The surface this nanobody covered was mostly helical, with acidic side chains on one stretch and a histidine and tyrosines on another. It belonged to the C-terminal domain of an MreB-like actin homologue from Staphylococcaceae.

The target sequence: MGTLLDLNMENGKVFKAFTEGKYSVLDFGSGTTIIDTYQNMKRVEEESFVINKGTIDFYKRIASHVSKKSEGASITPRMIEKGLEYKQCKLNQKTVIDFKDEFYKEQDSLIEEVMSNFEITVGNINSIDRIIVTGGGANIHFDSLSHYYSDVFEKADDSQFSNVRGYEKLGELLKNKVEQESK

The starting nanobody: QVQLQESGGGLVQAGDSLRLSCTTSGSTVESYSMGWFRQAPGEEREFGASIKWHGITDYADSVKGRFTISRDNAKNTVYLQMNSLKAEDTAVYYCAASRRPSKMTVENVDYWGQGTQVTVSS

Structure prediction before any mutation:
Amino acid sequence: MGTLLDLNMENGKVFKAFTEGKYSVLDFGSGTTIIDTYQNMKRVEEESFVINKGTIDFYKRIASHVSKKSEGASITPRMIEKGLEYKQCKLNQKTVIDFKDEFYKEQDSLIEEVMSNFEITVGNINSIDRIIVTGGGANIHFDSLSHYYSDVFEKADDSQFSNVRGYEKLGELLKNKVEQESK
Amino acid sequence: QVQLQESGGGLVQAGDSLRLSCTTSGSTVESYSMGWFRQAPGEEREFGASIKWHGITDYADSVKGRFTISRDNAKNTVYLQMNSLKAEDTAVYYCAASRRPSKMTVENVDYWGQGTQVTVSS
């Protein structure tokens, strides 16, 4: 009831970006990559977009490269996921296939697609206060985003993501409260 | 406020090797895609080689197999090792830095060095 308002009033930096500024949420989901853009806690539909490529598609592309390097062995997206820490795909006890180069190639391609669409749909990255990175793929891509665009990106956990998506309704409540108190 | 300073240019004979250096200040080399471009007299500046923060390299076809880009993060320095030099390699060589994930182009470079002359005589 009022608990969502209380939880978010004490996080000064996040609260300020959400209530007074323009920010986007970049969600690396399993089947899609989504940008939702907010101004003064309200979603701006014309500055929001979806790319029909998600974390599963990312793993599939890397798996295709590894399959070619292993003479057509059947490589699943899960095998790529299991090998992410060292970027190595273990086929059996004797055979390990490195995919570091393929990982970064596919990651750079995805980031370029996301940020090219961002510039077309949302505008100059300097016109936005923050981009919140979330979703199952956030940990995969955040370091590269930070290397390319570090000033605007912030990684969030699932609890922060839940609060960000609820902030549009929170903004309406805060506006109504302020207007009544000024009377 | 990133500054790039090239060194190691000079006059060499065809077939010789030469190593260029580019030292950065104001930031670290691993924060950028780093590269080398070159410009012959009367020509446009053209891409030669690049190395991204994650270490993947790219080369123009005209230098592939002869030139090697490398990086020393502790010294904030990028190198271009040029082997089997040809008269056609004569140019001013420019160090470049870019924050973009895309392939480096003259248009997406954020910082340029002042250049160093390489002259290859026959």
């Amino acid at each position: 009831m009022g608990t969502l308002l209380d939880l978010n009033m004490e996080n000064g930096k996040v609260f300020k970006a959400f209530t007074e500024g323009k920010y986007s949420v970049l969600d690396f989901g399993s089947g899609t990559t989504i940008i939702d853009t907010y101004q003064n806690m309200k979603r701006v539909e014309e500055e929001s977009f979806v790319i029909n490529k998600g974390t599963i598609d990312f793993y599939k592309r890397i798996a295709s490269h590894v399959s070619k390097k292993s003479e057509g062995a059947s490589i699943t997206p899960r095998m790529i996921e299991k090998g992410l820490e060292y970027k190595q795909c273990k086929l059996n006890q004797k055979t390990v296939i490195d995919f570091k180069d393929e990982f970064y190639k596919e990651q750079d391609s995805l980031i370029e697609e996301v940020m090219s669409n961002f510039e077309i749909t949302v505008g100059n990255i300097n016109s936005i206060d923050r981009i919140i990175v979330t979703g199952g793929g956030a940990n995969i891509h955040f370091d590269s985003l930070s290397h390319y665009y570090s000033d605007v990106f912030e990684k969030a956990d699932d609890s922060q993501f839940s609060n960000v998506r609820g902030y549009e309704k929170l903004g309406e409540l805060l506006k109504n409260k302020v207007e009544q108190e000024s009377k | 406020q990133v500054q790039l300073q090239e060194s190691g240019g000079g006059l060499v004979q065809a077939g010789d090797s030469l190593r260029l250096s580019c030292t950065t200040s104001g930031s670290t080399v691993e924060s950028y895609s780093m590269g080398w471009f070159r410009q012959a007299p009367g020509e446009e500046r053209e891409f030669g080689a690049s190395i991204k923060w994650h270490g993947i390299t790219d080369y123009a076809d005209s230098v592939k197999g002869r030139f090697t880009i490398s990086r020393d993060n502790a010294k904030n320095t990028v190198y271009l090792q040029m082997n089997s030099l040809k008269a056609e390699d004569t140019a001013v060589y420019y160090c470049a830095a870019s924050r973009r994930p895309s392939k480096m182009t003259v248009e997406n470079v954020d910082y340029w060095g002042q250049g160093t002359q390489v002259t290859v005589s026959s």

Every structure and outcome you will hear about was computed, and none was measured. Residues are numbered sequentially along each chain, with no antibody scheme. Mutations were always in the binder, and each mutant was built on the current lead, initially the starting design.

We began in CDR3 with R100Y and P101I. R100 formed a salt bridge with target E119, and P101 rested against target D108, E112 and Y148. The mutant was predicted to underperform the current lead. No reliable pose emerged, so the lost charge and the lost proline both remained suspects.

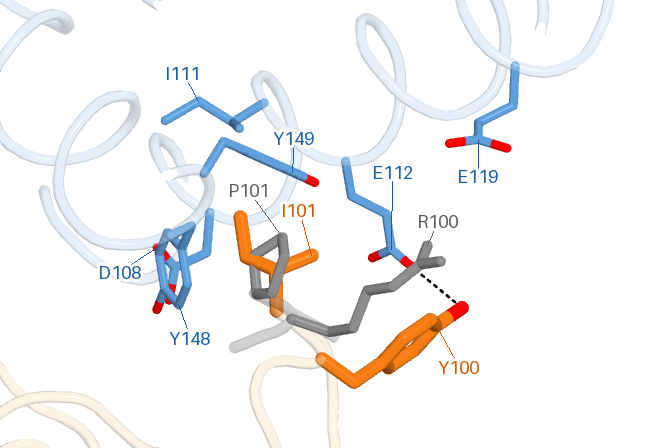
R100Y and P101I near target D108, E112, E119 and Y148, with old side chains gray, new ones orange and target residues blue. These views use one predicted model apiece and draw its polar contacts as dashes; only those that persist from model to model count as bonds in the text.

Next came W53Y in CDR2. The tryptophan lay against target Y104, S144, H147 and Y148, and hydrogen-bonded to Y148. With this mutation, the binder was predicted to attach more firmly, and it became the current lead. The tyrosine kept only the packing on H147 and Y148. A smaller ring may have fitted more comfortably, though the contacts alone did not explain the gain.

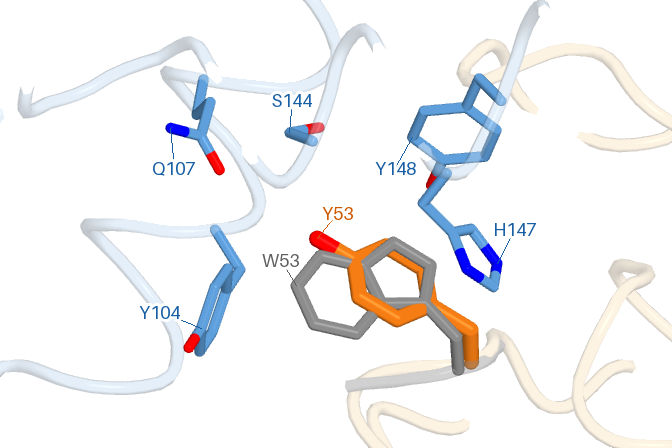
W53Y with target Y104, S144, H147 and Y148.

K52N in CDR2 and R100K in CDR3 altered residues that formed salt bridges with target D108 and E119, respectively. The pair was expected to weaken binding. N52 offered D108 only a hydrogen bond, and K100 hardly reached E119 or Y149. Binder H54 switched its hydrogen bond from D108 to S144, and binder P101 lost touch with I111. Weaker charge pairing plausibly contributed, at either position.

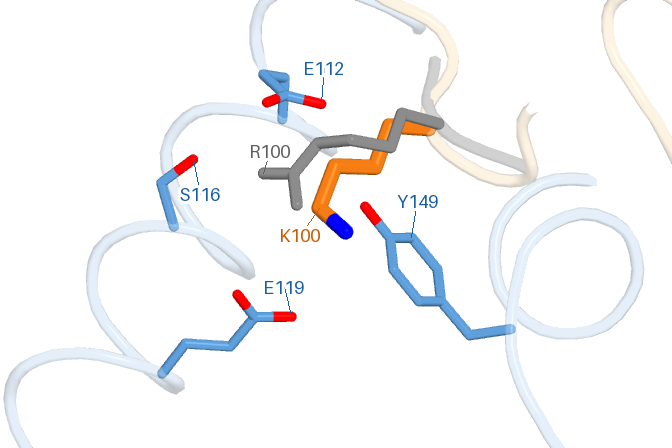
R100K with target E112, E119 and Y149.

Y53R and I56N both fell in CDR2, where Y53 packed on target H147 and Y148, and I56 on target D101 and K105. In the prediction, this mutant fell far short of the current lead. It had no dependable pose, but trading a ring and a hydrophobic branch for polar groups may have removed needed packing.

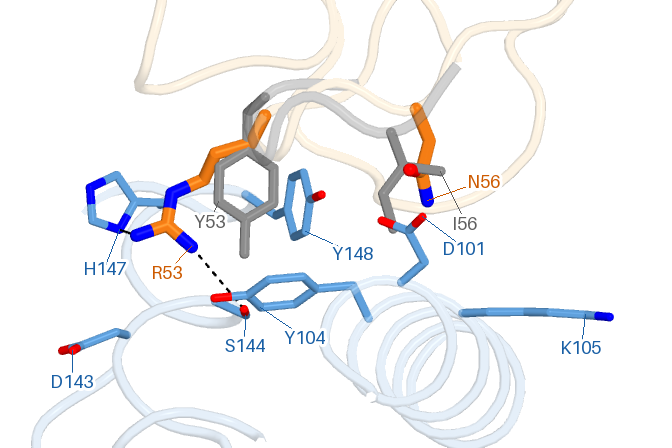
Y53R and I56N with target D101, K105, H147 and Y148.

E30L changed a CDR1 residue that only grazed target H147. Its companion, H54N, replaced a histidine that leaned on target Y104 and hydrogen-bonded to D108. Carrying both, the binder was expected to hold much less firmly. The model could not place it with confidence. Histidine's combination of ring and polar nitrogen seemed the likelier loss, although neither mutation was tested alone.

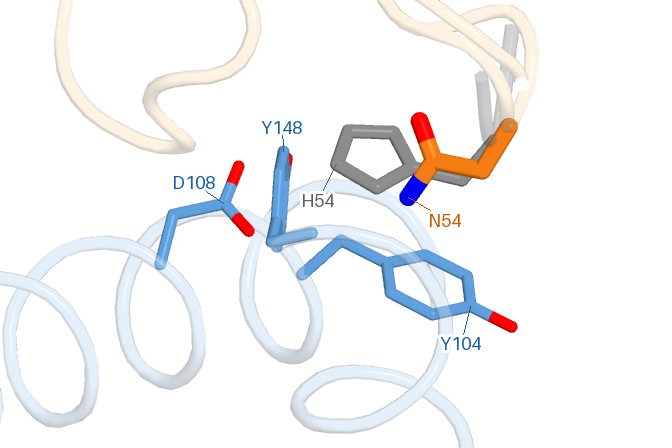
H54N laid onto the earlier design's pose, with target Y104, D108 and Y148.

Then came S31D in CDR1 and S102P in CDR3. S31 brushed target H147, while S102 sat against target E112. These mutations were expected to weaken binding. Yet D31 made a backbone hydrogen bond with H147, and P102 still met E112. Binder Y53 added packing on S144, and binder R99 bonded to the H147 backbone. The contacts left the decline unexplained, though added negative charge or a strained loop might have been responsible.

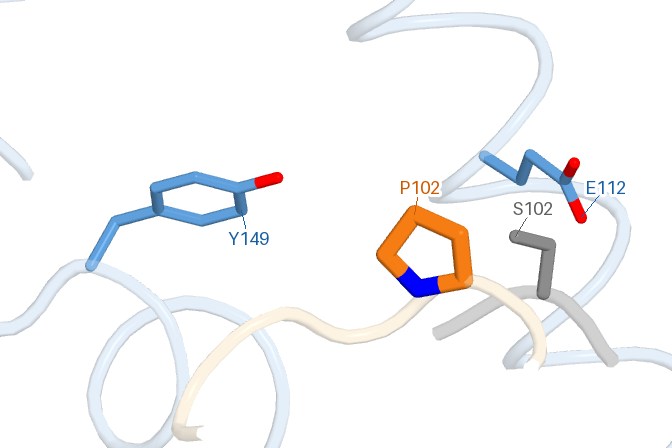
S102P with target E112 and Y149.

S31N, on its own, changed that same serine at the fringe of target H147. The mutant was predicted to perform about like the current lead, which stayed in place. The asparagine also only skimmed H147, and binder R99 gained a hydrogen bond to the H147 backbone, with no evident benefit.

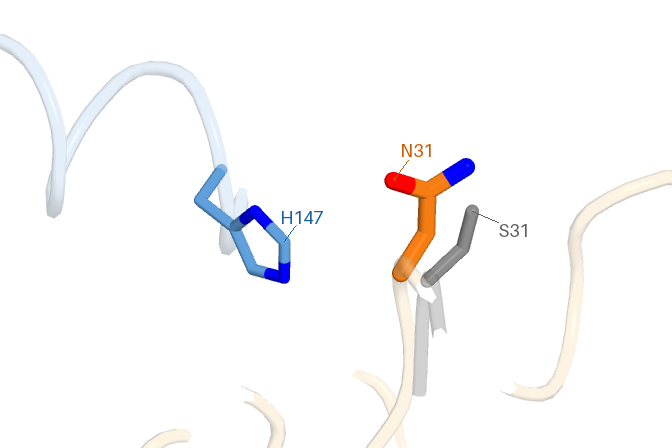
S31N beside target H147.

P101F replaced a proline nestled among target D108, I111, E112, Y148 and Y149. With phenylalanine there, the binder was predicted to attach far less firmly. No convincing pose was found. Proline is compact and restrains the backbone, so I would infer that this spot needed its fit, its stiffness or both, consistent with the earlier mutant containing P101I.

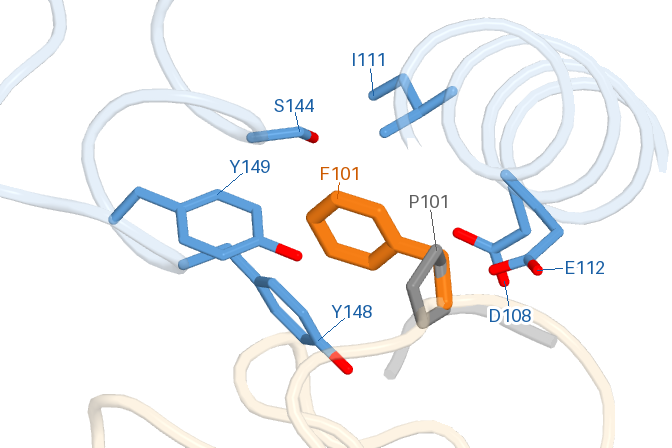
P101F among target D108, I111, E112, Y148 and Y149.

R99I, also in CDR3, removed an arginine that hydrogen-bonded to the backbone of target Y148 and Y149. It was expected to weaken binding. Isoleucine made only glancing contact with Y148, although binder Y53 gained packing on S144. Arginine can donate hydrogen bonds to backbone carbonyls at a long reach, and a hydrocarbon side chain presumably could not substitute.

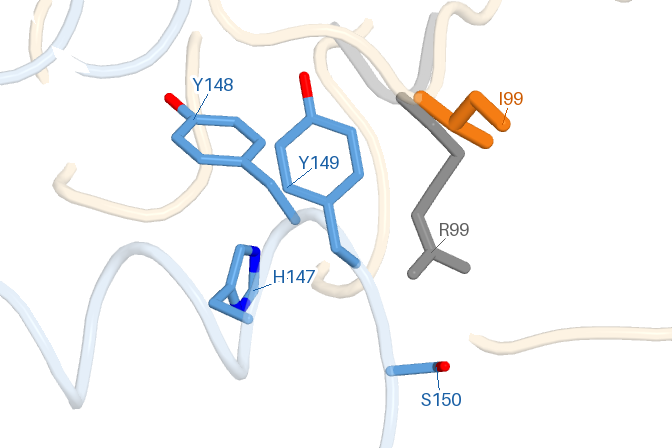
R99I with target H147, Y148, Y149 and S150.

R100F and S102H changed the arginine paired with target E119 and the serine resting on target E112. This mutant was computed to do far worse than the current lead. It yielded no trustworthy pose, as had happened before with an aromatic at position 100. Both times, however, another mutation shared the suspicion.

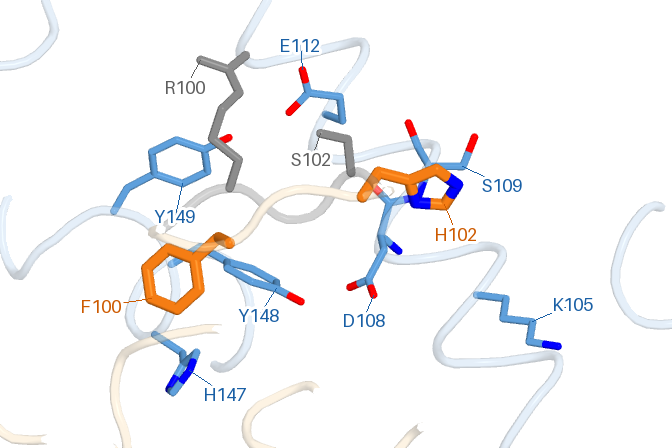
R100F and S102H laid onto the earlier design's pose, with target D108, E112, Y148 and Y149.

S31N then returned alongside S98R. S31 was barely in reach of target H147, and S98, in CDR3, had no consistent contact with the target. Carrying both, the binder was predicted to attach much more firmly, and it became the current lead. N31 now packed on H147 and hydrogen-bonded to it. Binder R99 bonded to the backbone of S146 and H147 and packed on Y148, while R98 itself still made no lasting contact.

Remember that S31N alone had made little difference. That pointed to S98R, either by itself or in cooperation with N31. It may have shaped the loop or added favorable charge near an acidic surface.

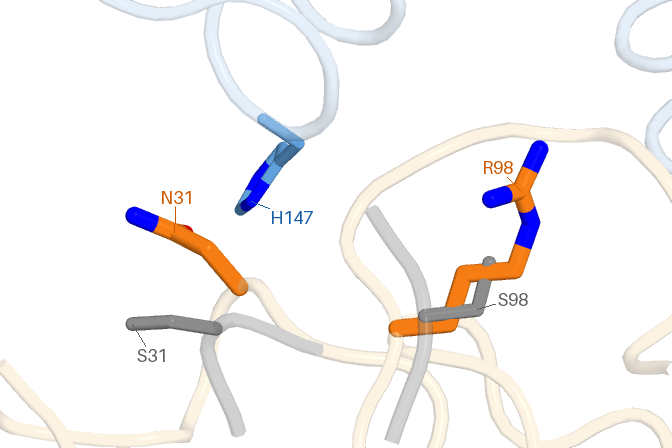
S31N and S98R with target H147.

From there we turned to I56T and S102L. I56 lay across target D101, Y104 and K105, and S102 against target E112. The pair was expected to weaken binding. L102 still packed on E112, but T56 only brushed D101 and Y104. Threonine's smaller hydrophobic surface was a plausible cause, though the leucine could not be cleared.

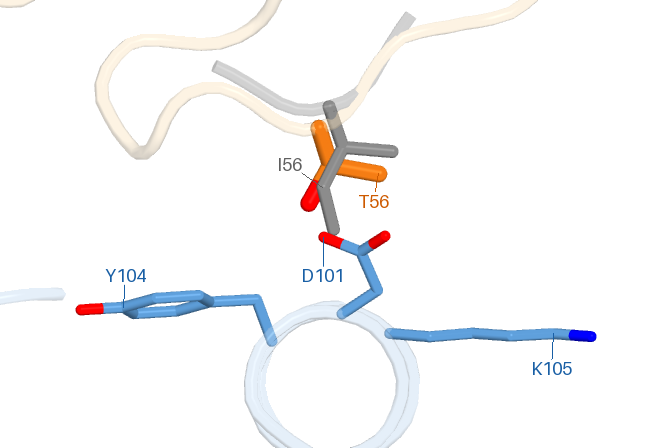
I56T with target D101, Y104 and K105.

N31Y and R99M changed the asparagine bonded to target H147 and the arginine bonded to the backbone of target S146 and H147. The prediction put this mutant far below the current lead. Y31 kept the packing on H147 without the hydrogen bond, and M99 scarcely met Y148. Binder Y53 gained a hydrogen bond to S144, while binder P101 lost I111. Bulk apparently could not replace well-placed polar groups.

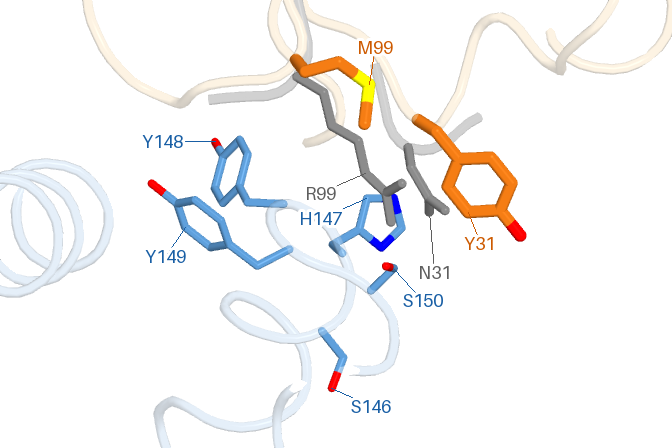
N31Y and R99M with target S146, H147 and Y148.

N31I came paired with I56T, altering the contact with target H147 and the packing on target D101, Y104 and K105. So changed, the binder was expected to hold far less firmly. I31 hardly touched H147, and T56 again only grazed D101 and Y104. The drop was larger than in the other I56T mutant, hinting that N31 mattered in this setting.

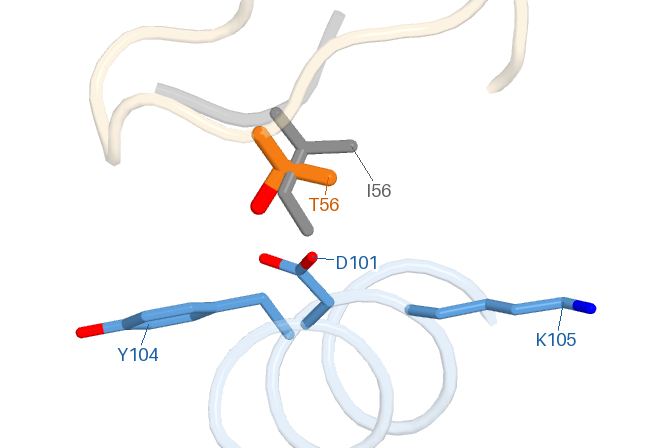
I56T with target D101, Y104 and K105.

R99H, by itself, replaced the arginine that packed on target Y148 and bonded to the backbone of S146 and H147. It was expected to weaken binding greatly. Histidine kept the H147 bond and the Y148 packing but missed S146, and binder P101 lost contact with I111. Taken with isoleucine and methionine, this suggested a need for arginine's reach, charge and hydrogen bonding together.

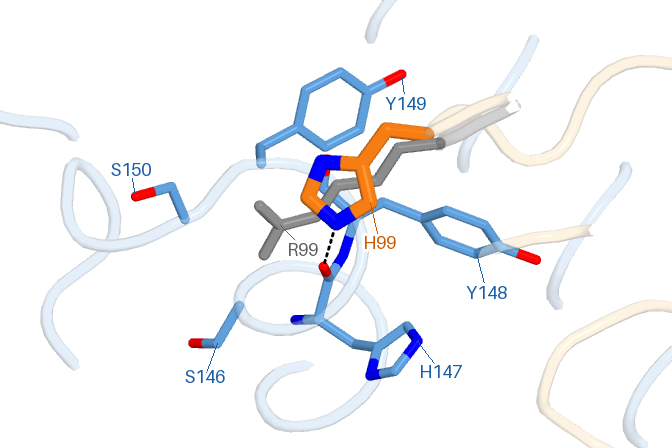
R99H with target S146, H147 and Y148.

R100S changed an arginine that, in the current lead, hydrogen-bonded to the backbone of target Y148 and packed on Y149. The mutant was predicted to underperform the current lead by a wide margin. Serine barely reached either tyrosine. Binder N31 lost its hold on H147 and binder R99 its bond to S146, although Y53 gained packing and a hydrogen bond with S144. R100 therefore seemed to support the neighboring contacts as well as its own.

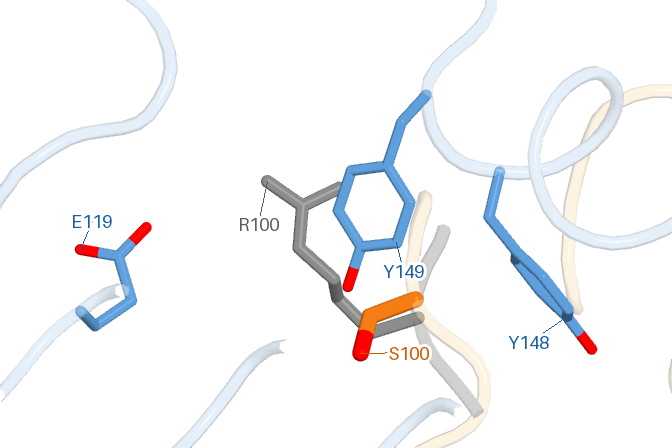
R100S with target E119, Y148 and Y149.

The best design overall carried S31N, W53Y and S98R. It had a confidently modelled interface and was predicted to bind far better than the starting nanobody.

Its sequence: QVQLQESGGGLVQAGDSLRLSCTTSGSTVENYSMGWFRQAPGEEREFGASIKYHGITDYADSVKGRFTISRDNAKNTVYLQMNSLKAEDTAVYYCAARRRPSKMTVENVDYWGQGTQVTVSS

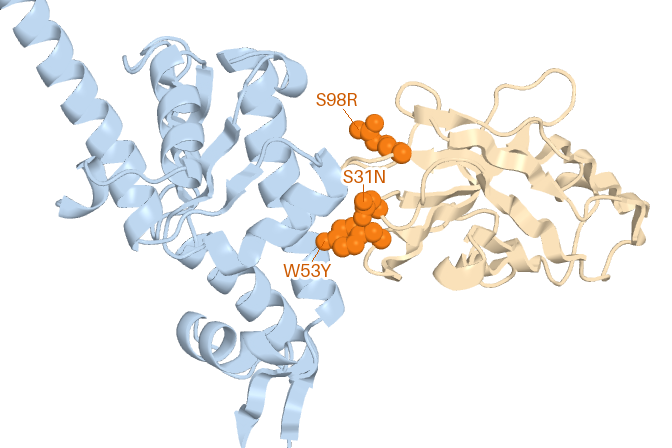
The whole final complex, with the target pale blue, the binder pale orange and side chains that differ from the start as orange spheres.

So what did this target want from a binder? Around target S146 to Y149, the predictions favored arginines at binder positions 99 and 100, hydrogen-bonding to the backbone and packing on the tyrosines. They favored tyrosine at 53 against H147 and Y148, and asparagine at 31 beside H147 when accompanied by arginine at 98.

Along the acidic helix, they favored a compact proline at 101. They also supported keeping lysine at 52 and histidine at 54 facing target D108, isoleucine at 56 across D101, Y104 and K105, and serine at 102 against E112, although those four were only ever changed in pairs of mutations.

The changes to avoid, on these predictions, were replacing either interface arginine, putting a bulky side chain at 101, and thinning the packing at 56. An added contact was no guarantee of a predicted gain, as several mutants that newly reached target S144 showed.